# Fitting a helical minibinder to a CheB-type methylesterase domain

How can a bundle of helices satisfy a surface where small polar groups, exposed hydrophobic side chains and charges lie close together, largely on loops? Covering the nonpolar patches also takes water from their polar neighbors, which then need new partners. This is the problem posed by the CheB-type methylesterase domain of protein-glutamate methylesterase/protein-glutamine glutaminase 2 from Cupriavidus pinatubonensis.

Target sequence: LLSTEKLIILGASTGGTEAIKDFLMPLPPDSPAVLIVQHMPAGFTRSFAQRLDGLCRITVKEAEHGERVLPGYAYIAPGDSHLRLARSGANYVAHLSQEAPVNRHRPSVDVLFDSAAEHGGKNVIGVILTGMGKDGAKGMLRMREAGAYNLAQDESTCIVFGMPKEAIAAGGVHEVVPLHSMTQRVMARLATY

Starting 91-residue minibinder: GVFEVLKEGEELIQKMRKMYAQMNDDEKEKFIDALDKLERLQILYEILKMLVEMDNPELAGELEKAENMLKDAIEIVKKYAIEVEEFLKNR

Modelled complex:
Amino acid sequence: LLSTEKLIILGASTGGTEAIKDFLMPLPPDSPAVLIVQHMPAGFTRSFAQRLDGLCRITVKEAEHGERVLPGYAYIAPGDSHLRLARSGANYVAHLSQEAPVNRHRPSVDVLFDSAAEHGGKNVIGVILTGMGKDGAKGMLRMREAGAYNLAQDESTCIVFGMPKEAIAAGGVHEVVPLHSMTQRVMARLATY
Amino acid sequence: GVFEVLKEGEELIQKMRKMYAQMNDDEKEKFIDALDKLERLQILYEILKMLVEMDNPELAGELEKAENMLKDAIEIVKKYAIEVEEFLKNR
Repeated sequence: LLSTEKLIILGASTGGTEAIKDFLMPLPPDSPAVLIVQHMPAGFTRSFAQRLDGLCRITVKEAEHGERVLPGYAYIAPGDSHLRLARSGANYVAHLSQEAPVNRHRPSVDVLFDSAAEHGGKNVIGVILTGMGKDGAKGMLRMREAGAYNLAQDESTCIVFGMPKEAIAAGGVHEVVPLHSMTQRVMARLATY
Repeated sequence: GVFEVLKEGEELIQKMRKMYAQMNDDEKEKFIDALDKLERLQILYEILKMLVEMDNPELAGELEKAENMLKDAIEIVKKYAIEVEEFLKNR
């Protein structure tokens, strides 16, 4: 087998920028790689990532096409591009593309989650945070079916309990967790491997 | 506020799905489009607010513009939500 490195695969929408900040800040510098889709327009992703990078112990950046996915980094999908997990030989790499919107979004959470199900499988811990709509629900089920372990933000801490609600209803979620405990629960799960 | 309008809009979408075959496609598209635009503006506002708070004061004008556009978008969503609610009530 090529890699046993764990990956955190995360999706968010409305309310997600603060939620992502709260999730990333407690992560230690040697954390697994994080791939992130936040629904957002073009033109702001680099600035958003740079500000998070200044707050976090991990390195946070806008994802670049074809780059390696490495522990200690969080990669945020550029606005108006889809982000996928892919493989290049023994490495995980980020794949960017400009296909049509999925679930009316580009980046789409389902696009990332489907790719993580395909290429990450049991190495994946999936996280779905606050947002309107259902983007990510099907992909989270597919990640679960591929062996991933998945967490959803609870209703009490969501700005909009839409995407987590839909993922729970689809049967893709193992744990429902308030935002302030999410990082701790992910790290606790990582410790069981 | 904006979050309440988004939550109510999502709940209304759930009701609309149950009555899908009876509702005019144009009316559904107008409401869905308005709600989508509101969501996108709210996300843009959240990003701008974070950046301004984290020492990008040059974006304060963009933040104010986004805030004003949110006010207009909320009223549009409310208008179309009333029309959808009346449709569901009368059908």

All structures and effects on binding come from a computer model, not from measurement. Each design is compared with the baseline, the best design up to that point. Residues belong to the binder unless marked as the target's.

## 1. R17->E, E46->T, M50->H

R17->E in helix 1, with E46->T and M50->H in helix 2, leaves computed binding about level, and the baseline stays. The short threonine loses the glutamate's hydrogen bond to the backbone of target G15. Histidine gives up target F48 but hydrogen-bonds to target T17 and the backbone of target E18, which may compensate.

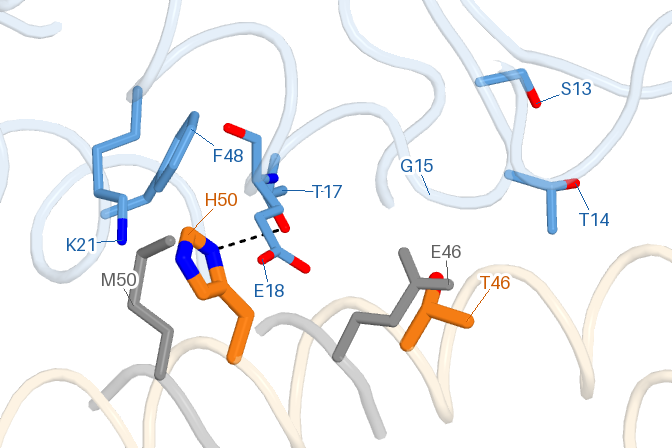
M50->H and E46->T near target G15, T17, E18 and F48, with old side chains gray, new ones orange and target residues blue. Dashes in these pictures mark polar contacts in a single prediction; a bond that most other predictions lack is treated as absent in the text.

## 2. D36->W, L44->Y, M50->V

Together, D36->W, L44->Y and M50->V in helix 2 are predicted to be severely damaging. In the baseline, D36 forms a salt bridge with target R104, L44 touches target F44, and M50 lies across target T17, E18, K21 and F48. The mutant cannot be placed reliably, so the cause remains open.

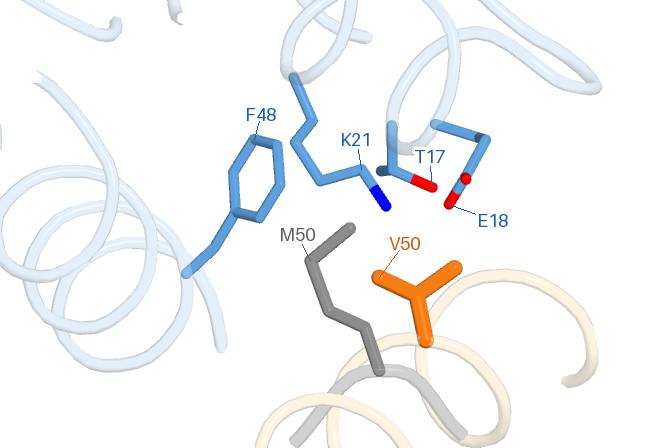
M50->V beside target T17, E18, K21 and F48.

## 3. E10->F, M50->K, M54->Q

With E10->F, M50->K and M54->Q, computed binding goes down steeply. E10 originally meets target M132, while the two methionines cover a patch including target F48, R51 and L55. Polar replacements may suit that patch poorly, but there is no dependable structure to confirm this.

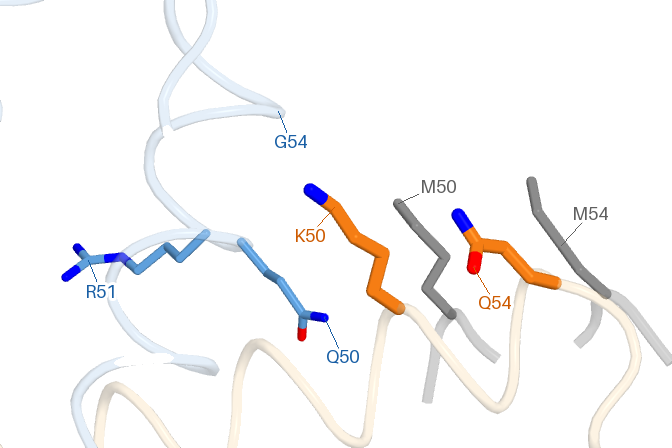
M50->K and M54->Q near target Q50, R51 and G54, with the old binder overlaid on the new pose.

## 4. E10->Q, I32->D, L51->H

The combination of E10->Q, I32->D and L51->H is computed to be highly unfavorable. Beforehand, E10 rests on target M132, I32 grazes target R104 and L51 meets target S47. The new binding geometry is too uncertain to explain the loss.

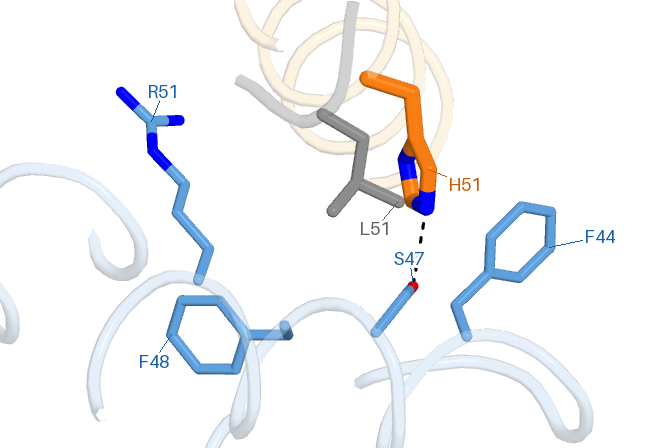
L51->H among target F44, S47, F48 and R51.

## 5. I32->D, E39->N, R40->W

Computed binding goes down with I32->D, E39->N and R40->W. Position 32 still only brushes target R104, despite its new negative charge. N39 hydrogen-bonds to target T14 instead of S13, and W40 exchanges a bond to the target R104 backbone for packing against target M40 and P41. The binder shifts, taking L44 and L48 off target F44, a possible source of the loss.

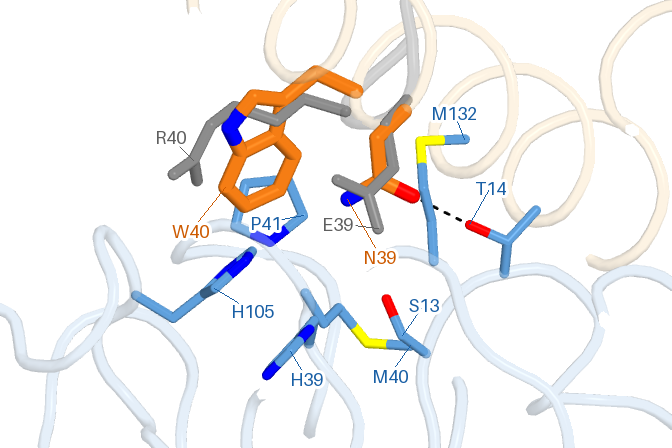
E39->N and R40->W near target S13, T14, M40 and P41.

## 6. E10->T, I32->Y, L48->G

With E10->T, I32->Y and L48->G, computed binding goes up sharply, and this design becomes the baseline. T10 leaves target M132 and removes a negative charge near target E166. Y32 reaches target R104 and K134, hydrogen-bonding to the latter, while G48 gives up the leucine's contact with target F44.

The binder settles differently, pairing E29 with target R104 and bringing L38 onto target M132. Less repulsion, new aromatic packing and reduced bulk could each contribute.

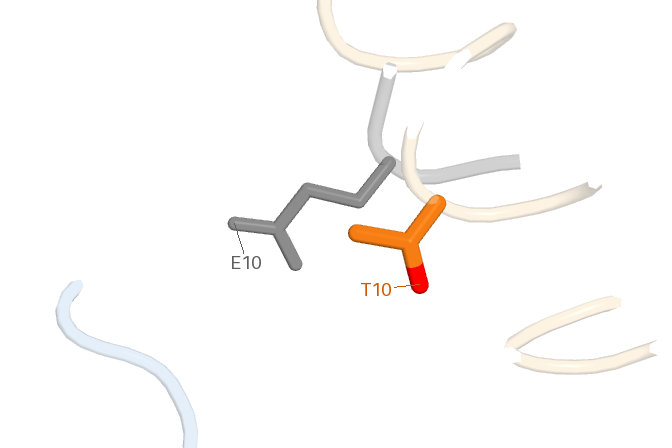
E10->T with the old binder overlaid on the new pose and no target residue near enough to draw.

## 7. D33->E, E39->Q, M54->E

D33->E, E39->Q and M54->E are predicted to be tolerated, but bring no gain and are not kept. E33 preserves the salt bridge to target R104, and E54 adds one to target R51. Glutamine, similar in reach to glutamate, retains hydrogen bonds to target S13 and H105, suggesting that position 39 can do without a charge.

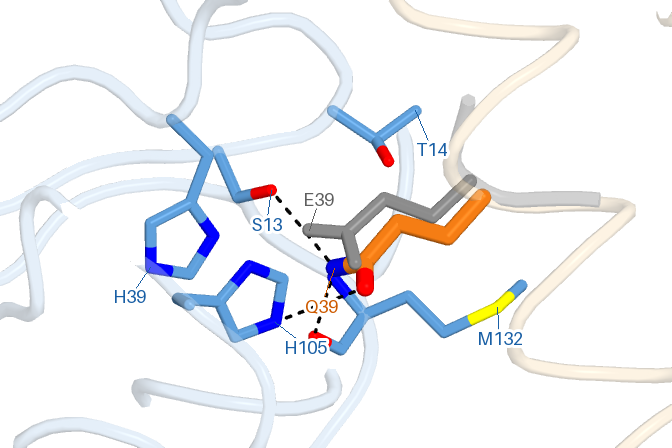
E39->Q among target S13, T14, H39, H105 and M132.

## 8. M19->K

M19->K leaves computed binding essentially unchanged, and the baseline stands. Neither side chain at this helix 1 position holds a steady contact with the target, which probably explains the indifference.

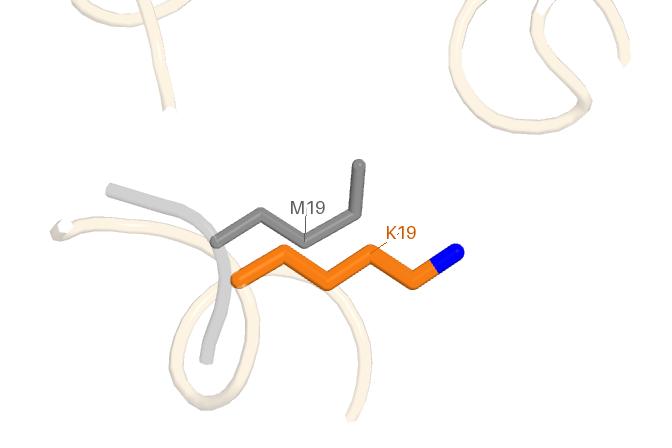
M19->K, with no target residue close enough to show.

## 9. E62->L

E62->L in helix 3 is computed to be slightly favorable and is carried forward. Glutamate lies against target F44 and hydrogen-bonds to target S47, whereas leucine keeps only the ring contact. A nonpolar neighbor for the phenylalanine appears to be worth a little more than the lost bond.

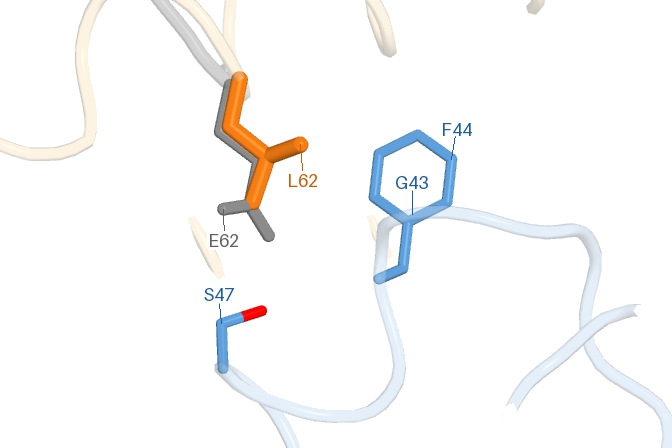
E62->L beside target G43, F44 and S47.

## 10. R40->L, I43->Y, L51->Y

Introducing R40->L, I43->Y and L51->Y is predicted to be very damaging. Leucine cannot reproduce the arginine's hydrogen bond to the target R104 backbone. Tyrosines might crowd the places where I43 meets target T14 and H39 and where L51 meets target F44, although no trustworthy pose emerges.

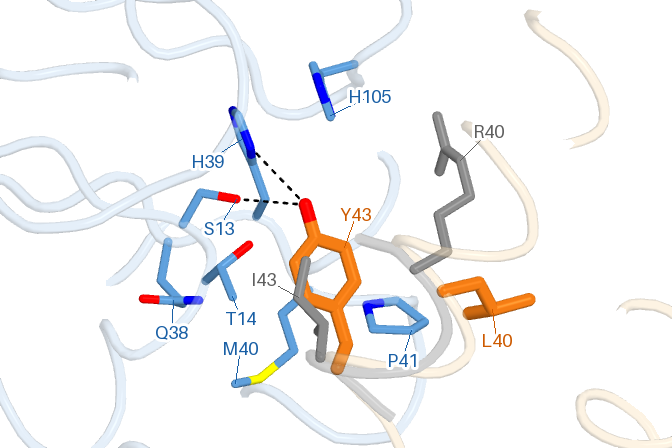
I43->Y and R40->L near target T14, H39, M40 and P41.

## 11. E39->I, R40->H, M50->F

After E39->I, R40->H and M50->F, computed binding goes far down. I39 still touches target T14 and M132 but cannot hydrogen-bond to target S13 and H39. H40 has no lasting partner, and F50 contacts target S47 and F48 rather than F48 and R51. Covering polar groups without bonding to them is a plausible cost.

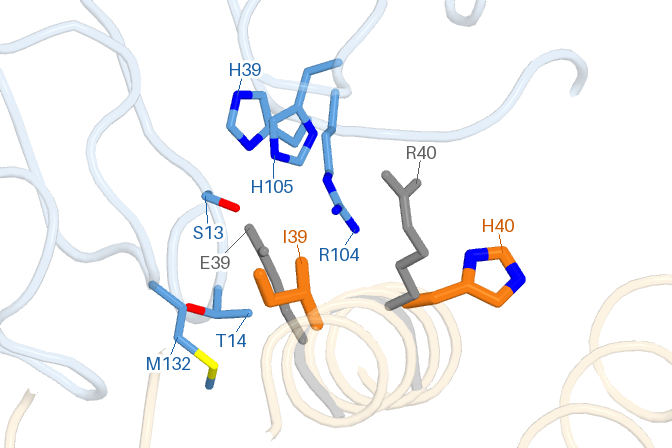
E39->I and R40->H near target S13, H39, R104 and M132.

## 12. D33->W, R40->F, I43->T

The set D33->W, R40->F and I43->T is computed to be roughly neutral and is not retained. W33 forfeits a salt bridge to target R104, and T43 only skims the target loop around H39. F40 finds target P41, while Y20 gains target M132 and V160, perhaps balancing those losses.

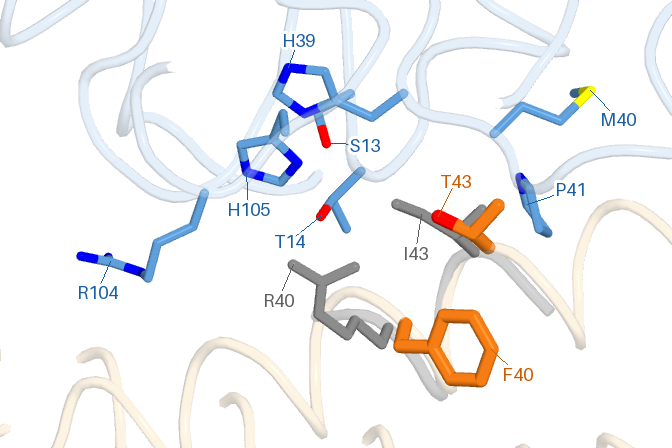
I43->T and R40->F beside target H39, M40, P41 and R104.

## 13. L35->E, R40->L, M54->E

L35->E, R40->L and M54->E are computed to be strongly unfavorable. E35 largely loses the leucine's packing on target M132, L40 trades its backbone bond for target P41, and E54 pairs with target R51. Since design 7 tolerates E54 and design 12 a nonpolar residue at 40, the charge beside the target methionine is the likeliest cause.

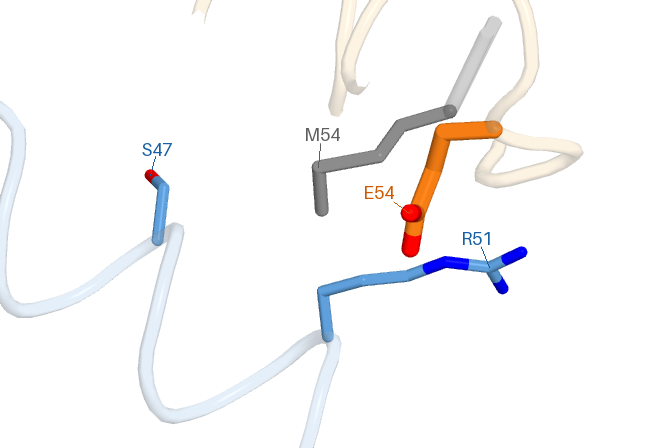
M54->E beside target S47 and R51.

## 14. G48->L

G48->L alone sends computed binding down sharply. The restored leucine touches target F44, which glycine does not, but the binder shifts: L35 leaves target M132, and E39 loses its bonds to target S13 and H39. Bulk here seems to push helix 2 out of position, so a local contact costs better ones elsewhere. This supports a role for G48 in design 6.

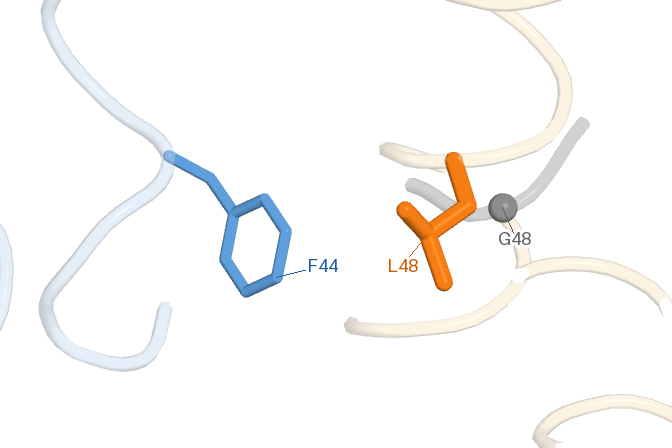
G48->L beside target F44.

## 15. D36->I, E39->H, L62->Y

Combining D36->I, E39->H and L62->Y is predicted to be highly damaging. I36 touches target R104 without the salt bridge. The new histidine bonds to target S13 and T14 rather than S13 and H39, and Y62 meets target G43 instead of F44. Any of these exchanges could be costly.

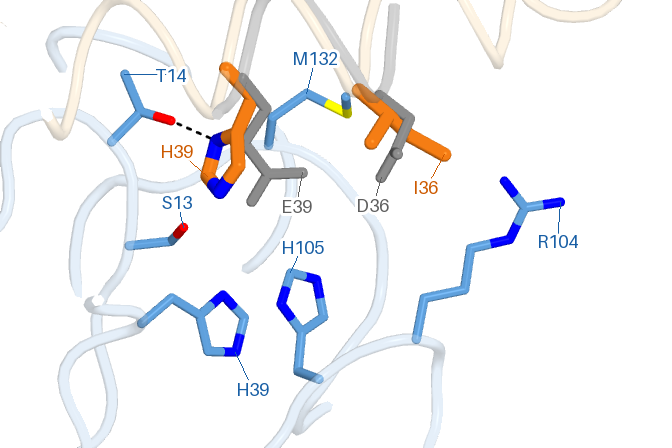
E39->H and D36->I near target S13, T14, H39 and R104.

## 16. I13->A, R17->F, R40->Y

I13->A, R17->F and R40->Y are predicted to be advantageous and form the new baseline. Both arginines give up hydrogen bonds to the target backbone. In their place, F17 covers target M132 and V160, joined by Y20, and Y40 rests on target P41. Position 13 has no steady contact either way. Aromatic cover of nonpolar loops probably helps, though no mutation is tested alone.

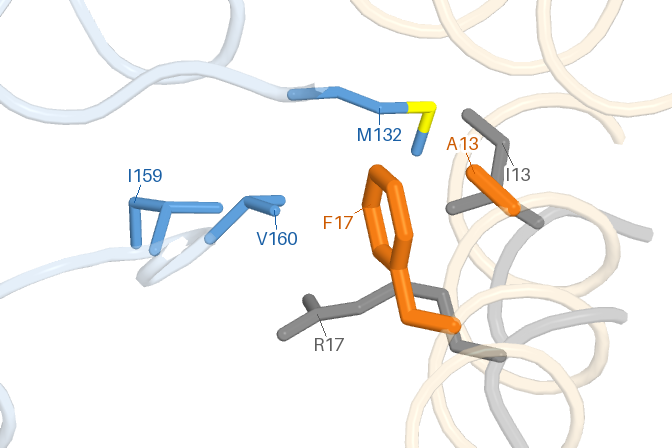
R17->F and I13->A near target M132, I159 and V160.

## 17. Y32->W, I47->Y, K65->S

With Y32->W, I47->Y and K65->S, computed binding goes down greatly. In the baseline, Y32 lies against target R104, I47 nestles among target M40, P41 and F44, and K65 also flanks that ring. Changing side-chain sizes may spoil this fit, but the model yields no reliable arrangement.

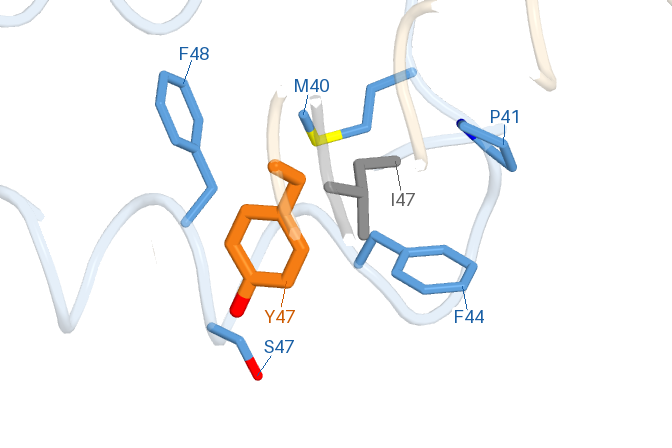
I47->Y among target M40, P41, F44, S47 and F48.

## 18. Y20->W, D33->Y, I47->Y

Y20->W, D33->Y and I47->Y are computed to be very unfavorable. W20 keeps target M132 and V160, while Y33 loses the salt bridge to target R104. Y47 stays on target F44 and bonds to target S47, but abandons target M40 and P41. Because design 12 tolerates losing that salt bridge, suspicion falls on Y47, which design 17 shares.

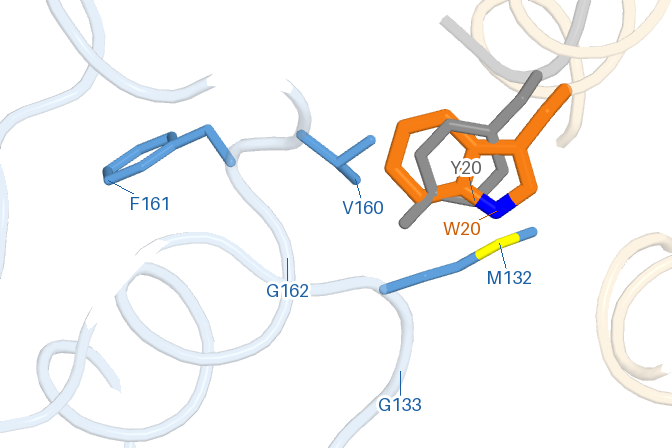
Y20->W near target M132, G133, V160 and F161.

## The resulting binder

Design 16 is the best overall, with predicted binding far above that of the start. It carries E10->T, I13->A, R17->F, I32->Y, R40->Y, L48->G and E62->L.

Final sequence: GVFEVLKEGTELAQKMFKMYAQMNDDEKEKFYDALDKLEYLQILYEIGKMLVEMDNPELAGLLEKAENMLKDAIEIVKKYAIEVEEFLKNR

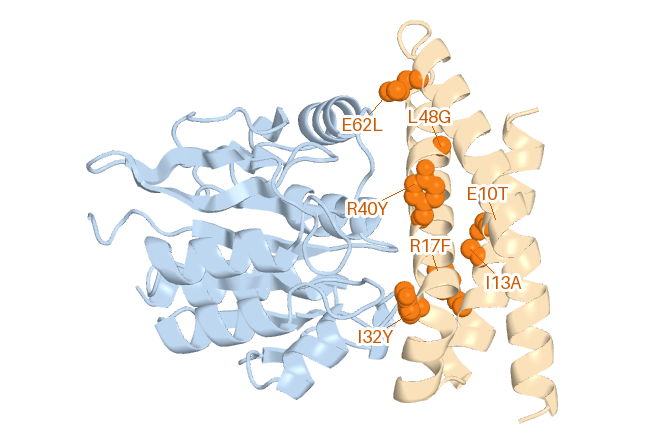
The final complex, with the target pale blue, the binder pale orange and side chains that differ from the start as orange spheres.

## What this target wants

The predictions favor nonpolar cover for two patches. Around target P41 and F44, this comes from Y40, I47 and L51 of helix 2 and L62, K65, A66 and M69 of helix 3, with glycine at 48 apparently leaving room. Around target M132 and V160, it comes from aromatics at 17 and 20 and leucines at 35 and 38.

Between the patches, they favor glutamate or glutamine at 39, bonding to target S13 and H105, while E46 engages target T17 and the G15 backbone. Acidic residues meet the target's arginines: D33 and D36, supported by Y32, at target R104, and E53 at target R51.

The clearest thing to avoid is leucine at 48. On the weaker evidence of combined mutations, the predictions also disfavor tyrosine at 47, glutamate at 35, and asparagine, isoleucine or histidine at 39.